# A nanobody against a bacterial anti-sigma factor antagonist

The target is a bacterial anti-sigma factor antagonist. Its site is a largely helical surface, rich in leucine and bordered by serines, charged side chains and loops. All structures and effects on binding described here come from computation, not from measurement.

Target sequence: MEGNILVIQVEEQRVDMVIARRFREMLAEQIKEHPRQIILDLTRASYFDSSALGALVAFLKDIRAYGGHLVLCNLSRSLLALLKLSKLDLLFDIKGSIEEAKSYMKSSVTG

Starting nanobody (VHH): QWQLVESGGGLVQAGGSLRLSCTASGFIFSLSSMGWYRQTAGNEREWVALIGTDGETLYADSVKGRFTISRDNAKNTVYLQMNSLKPEDTAVYYCTAFRVDPDTLRPFYYWGQGTPVTVSS

Numbering is sequential along each chain. At the start, the nanobody's framework meets target R14, M17, Y47 and D49, and its CDR2 loop lies against target A81 and L85. Its CDR3 loop follows the target helix from S50 to R64 and reaches across to S86, L88 and L91. Each round makes substitutions in the working design, the best nanobody so far, and they are kept only where stated.

## CDR3 and the surface between the helices

Round 1 combines L58F, F98N and L105Y. Binder L58 rests on target A81 and L85, F98 on target S50, L53, S86 and L88, and L105 on target K61, R64 and L91. Predicted affinity falls sharply, and the variant has no reliable placement. Losing a phenyl ring among leucines is a plausible cause, though the substitutions cannot be separated.

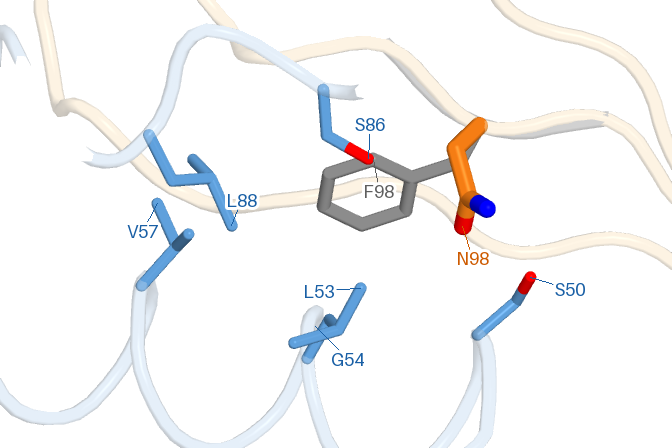
F98N, overlaid on the earlier pose, with the old side chain gray, the new one orange, and target residues including S50, L53, S86 and L88 blue. The close-ups each come from a single predicted structure, whose polar contacts are dashed; the text goes by what most predictions agree on, which may be fewer bonds.

Round 2 alters two of the same positions with F98V and L105G, and adds L50T at a leucine touching target L85. The modelled interface deteriorates severely, leaving the pose uncertain. All three side chains shrink, which probably removes too much nonpolar surface.

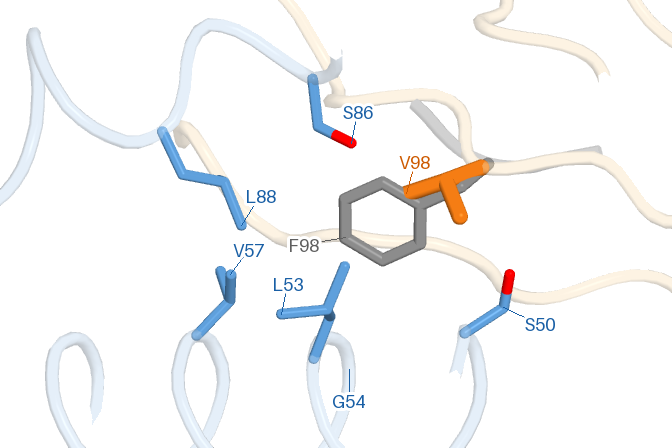
F98V, overlaid on the earlier pose, near target S50, L53, S86 and L88.

Round 3 joins F98Q to A97Q and P107M. Binder A97 grazes target S50, and P107 lies on target G54 and V57. Predicted affinity falls steeply, with no dependable structure to inspect. A polar amide may be a poor replacement for the ring at binder position 98.

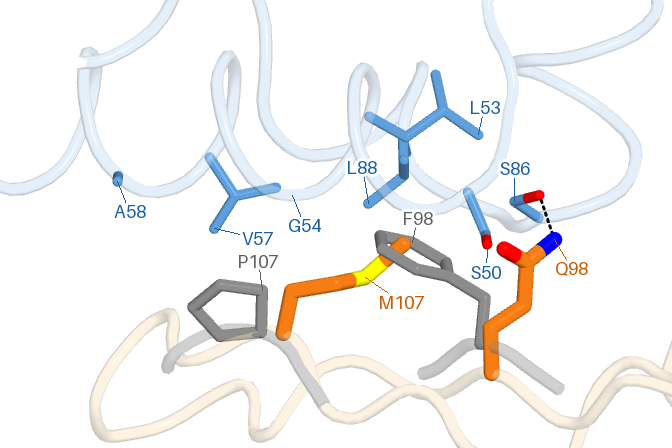
F98Q and P107M beside target S50, L53, G54 and V57.

Round 4 makes P107F alone, replacing the proline over target G54 and V57. Predicted affinity rises, and F107 enters the working design. The ring keeps those contacts and adds target S50 and L53, although binder F98 loses touch with target L88. Glycine leaves an open patch on a helix, which a broad aromatic face probably covers better than proline.

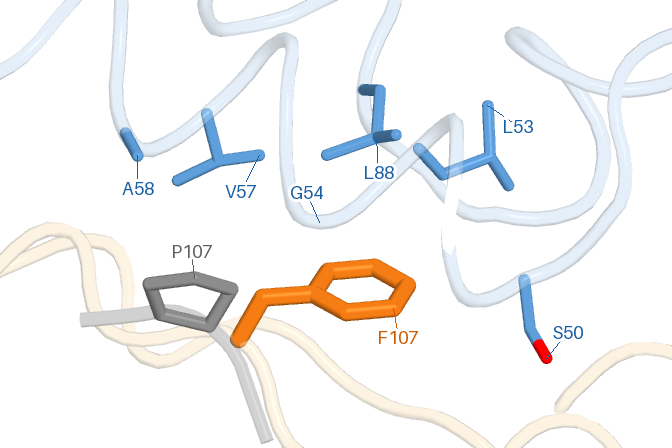
P107F with target S50, L53, G54 and V57.

Round 5 tries L105W, where the leucine now touches target L60, K61, R64 and L91. The modelled interface deteriorates. Tryptophan keeps the other partners but misses target L91, and binder L58 and V100 lose some packing as framework hydrogen bonds rearrange. The indole may be too bulky to sit where leucine does.

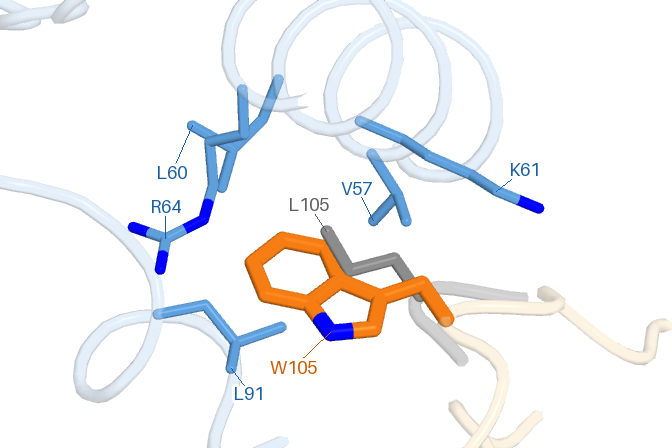
L105W among target L60, K61, R64 and L91.

## The CDR2 edge and the CDR3 contacts

Round 6 pairs G52N with T104Q. Binder G52 only brushes target L85, while the backbone of T104 hydrogen-bonds to target K61. The modelled interface improves, and both substitutions are carried forward. N52 lies against target L85 and hydrogen-bonds to its backbone, whereas Q104 simply keeps the existing bond, and binder V100 and L105 shed some contacts. The asparagine seems the likelier contributor, but it is not tested alone.

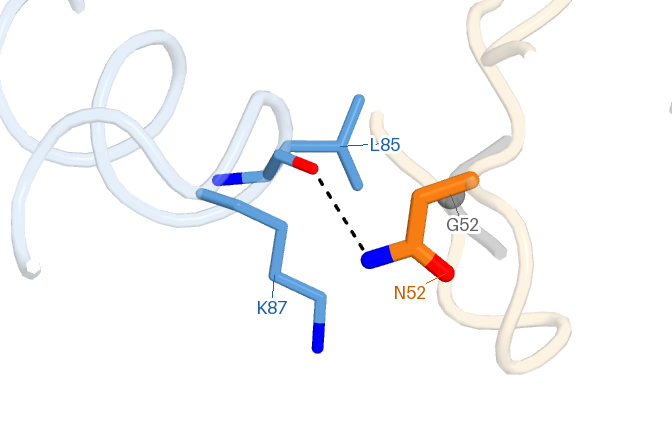
G52N next to target L85 and K87.

Round 7 introduces D54R and F98S. Binder D54 forms a salt bridge with target K87, and F98 now rests on target S86. Predicted affinity falls a long way, and no trustworthy pose emerges. Arginine could repel the lysine, and serine could leave a gap where the ring was.

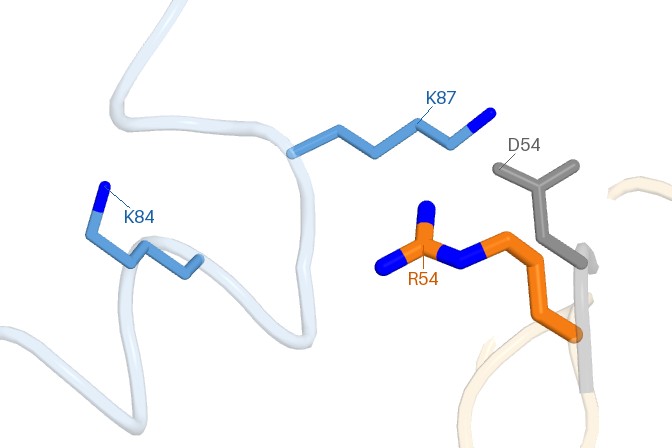
D54R near target K84 and K87.

Round 8 changes the same aspartate with D54E, alongside T57G and L105N. Binder T57 skims target L85, and L105 contacts target L60, K61 and L91. The modelled interface deteriorates greatly, and the nanobody cannot be placed with confidence. Since glutamate preserves the charge, a polar asparagine among leucines is the more obvious suspect.

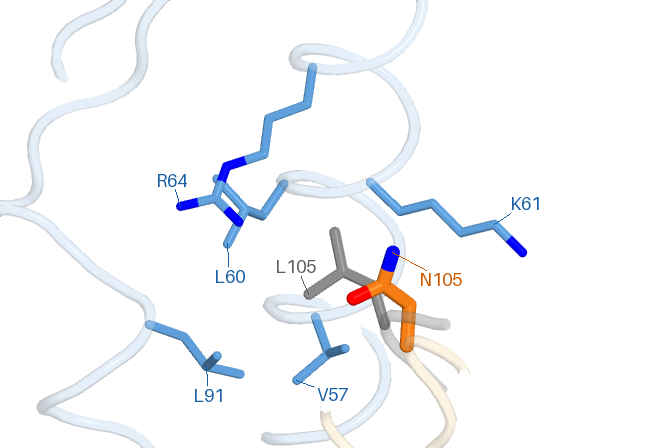
L105N with target L60, K61 and L91.

Round 9 combines L50F, L105W and F107I, at side chains centred respectively on target L85, on L60 and L91, and on the stretch from S50 to V57. Predicted affinity falls heavily, without a credible pose. All three replacements are hydrophobic, which suggests that shape matters as well as nonpolar character.

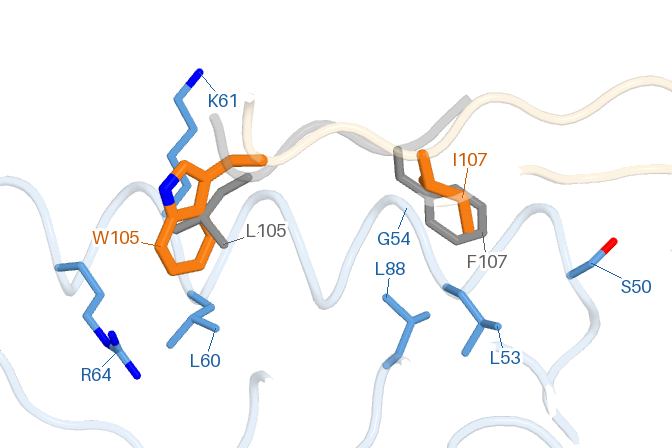
F107I and L105W with target S50, L53, G54, L60, K61 and R64.

Round 10 makes N52T, T57Q and R106W. Binder N52 bonds to the backbone of target L85, T57 lies at that leucine's edge, and R106 lightly touches target V57 and K61. The modelled interface deteriorates sharply, and its geometry is unresolved. A lost hydrogen bond or crowding by tryptophan could contribute, but the contacts do not settle the cause.

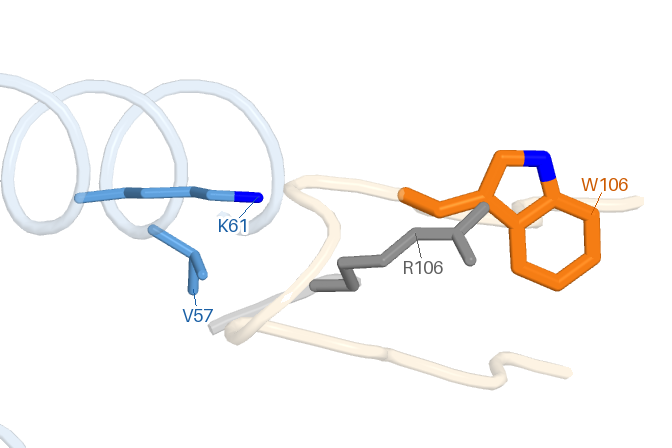
R106W, overlaid on the earlier pose, beside target V57 and K61.

## The patch at target L60 and L91

Round 11 isolates L105Q, at the leucine lying against target L60, K61 and L91. Predicted affinity falls steeply. Glutamine retains only target K61, and the neighbouring binder Q104 loses its backbone bond to that lysine. This points to a need for a nonpolar side chain against the target's leucines.

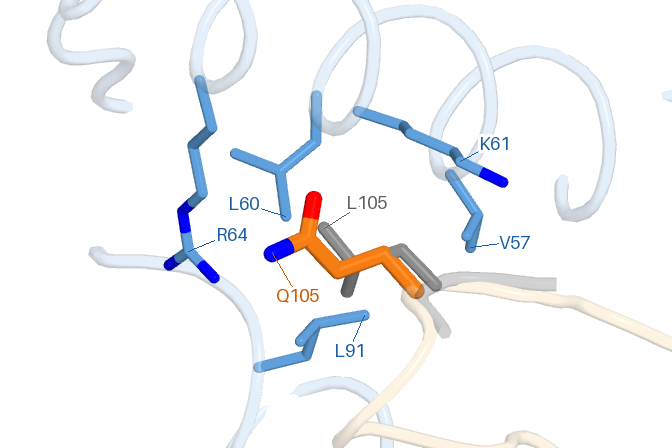
L105Q near target L60, K61 and L91.

Round 12 changes that leucine with L105V, and the one over target L85 with L50I. Predicted affinity is about level, so the working design stands. I50 still meets target L85, and V105 keeps target L60 and K61. Binder V100 and P102 take over the contact with target L91, perhaps compensating for the shorter side chain.

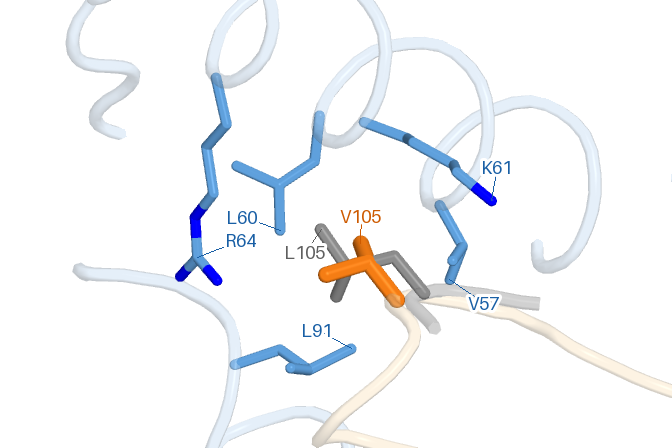
L105V near target L60, K61 and L91.

## The flanks at target S50 and L85

Round 13 pairs L58Y with Y109M. Binder L58 covers target A81 and L85, and Y109 covers target S50 and S51. The modelled interface deteriorates severely. Both replacements keep those partners, and Y58 adds target S78. In the framework, Y37 gains hydrogen bonding to target S50 while R45 loses its bond to target Y47. These shifts do not explain so large an effect.

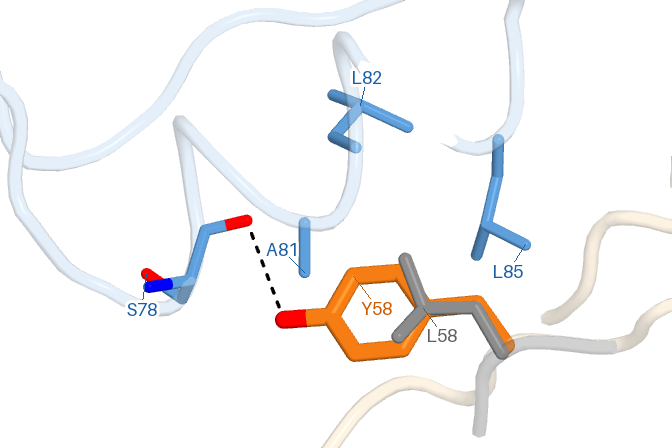
L58Y with target S78, A81, L82 and L85.

Round 14 introduces S33Y, F98N and F107Q. Binder S33, in CDR1, scarcely reaches target L85, F98 touches target S86, and F107 spans target S50, L53, G54 and V57. Predicted affinity falls sharply. Y33 settles against target L85 and S86, but N98 only grazes target S50. Q107 bonds to that serine's backbone while giving up target L53 and V57. The new contacts apparently cannot repay the lost aromatic packing.

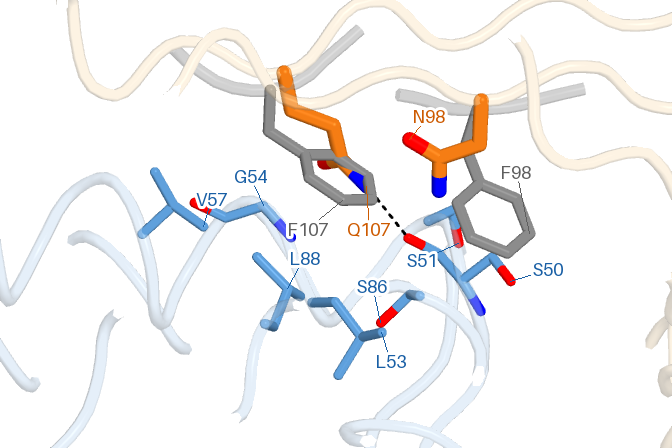
F107Q and F98N with target S50, L53, G54, V57 and S86.

Round 15 combines S33N, Q104T and Y109D. Binder S33 has little contact with target L85, the Q104 backbone bonds to target K61, and Y109 lies on target S50 and S51. Predicted affinity rises, and all three are kept. N33 rests on target S86, the restored T104 keeps the backbone bond, and D109 touches and hydrogen-bonds to target S50. Binder F98 regains target L53, and V100 regains target V57 and L91. A carboxylate may suit a serine at the start of a helix, but no single substitution can be credited.

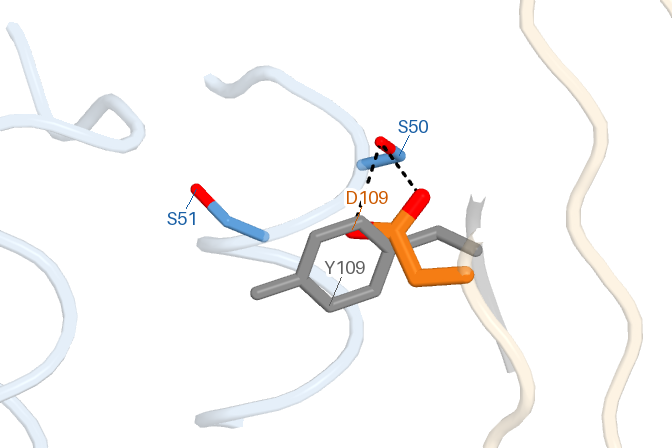
Y109D beside target S50 and S51.

## Around target S86, K87 and L91

Round 16 makes N33V and P102R. Binder N33 contacts target S86, and P102 just reaches target L91. The modelled interface is about as good as before, and neither is adopted. V33 keeps target S86, while R102 bonds to the backbone of target K87 and lies along L90 and L91. Binder D109 loses its packing against target S50. The arginine's gains may be offset by giving up proline's rigidity.

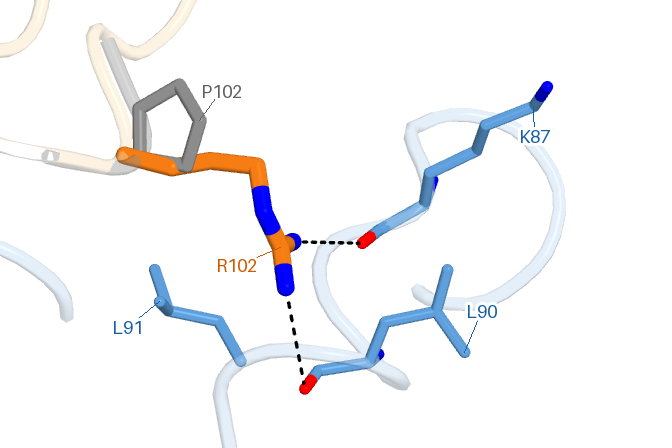
P102R with target K87, L90 and L91.

Round 17 tests N33V by itself, at the contact with target S86. Predicted affinity is essentially unchanged, and N33 stays. Valine holds that contact, although binder T104 loses its bond to target K61 and D109 its packing on target S50. The amide at binder position 33 therefore appears dispensable.

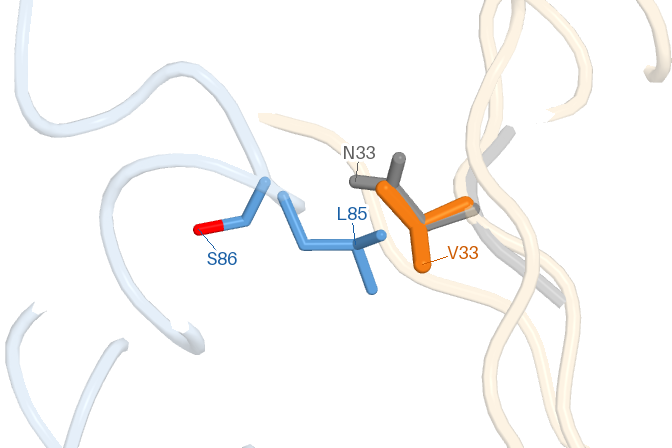
N33V beside target L85 and S86.

Round 18 pairs I51V with L105W. Binder I51 has only glancing contact with target L85, while L105 meets target V57, L60, K61 and L91. Predicted affinity falls. V51 remains peripheral, and W105 trades target V57 and L91 for R64. Binder F98, V100 and F107 each lose nonpolar packing, again suggesting that tryptophan unsettles the loop.

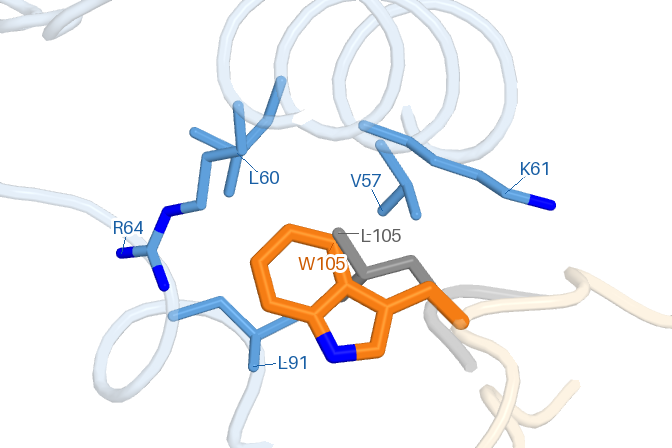
L105W among target V57, L60, K61, R64 and L91.

## The interface as a whole

The best design is that of round 15, which differs from the start by S33N, G52N, P107F and Y109D. Its predicted affinity is far higher than the start's, and its interface is modelled with confidence.

Final sequence: QWQLVESGGGLVQAGGSLRLSCTASGFIFSLSNMGWYRQTAGNEREWVALINTDGETLYADSVKGRFTISRDNAKNTVYLQMNSLKPEDTAVYYCTAFRVDPDTLRFFDYWGQGTPVTVSS

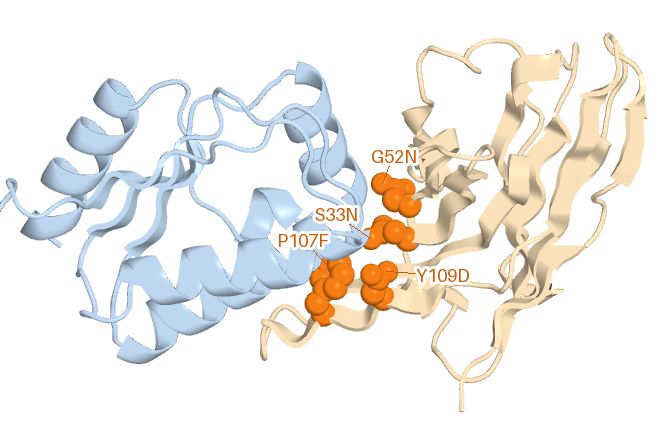
The final complex, with the target pale blue, the binder pale orange and the side chains that differ from the start as orange spheres.

The predictions favor a closely fitted nonpolar centre, carried by binder F98, V100, L105 and F107 against target L53, V57, L60, L88 and L91. Single substitutions support phenylalanine over proline at binder position 107, and a moderately sized aliphatic side chain at 105. Every variant lacking F98 fares far worse in the models, though each also carries other changes. Binder L50 and L58 extend the nonpolar cover to target L85.

Around this centre, the favored design places binder N52 at the backbone of target L85, D54 opposite target K87, and D109 at target S50, though none is tested in isolation. Its framework residues Y37, E44, R45 and W47 hold the target's loops, and position 33 accepts asparagine or valine. The predictions argue against replacing the central phenylalanines with small or polar residues, against polar or bulky side chains at binder position 105, and against gaining a hydrogen bond at the expense of hydrophobic packing.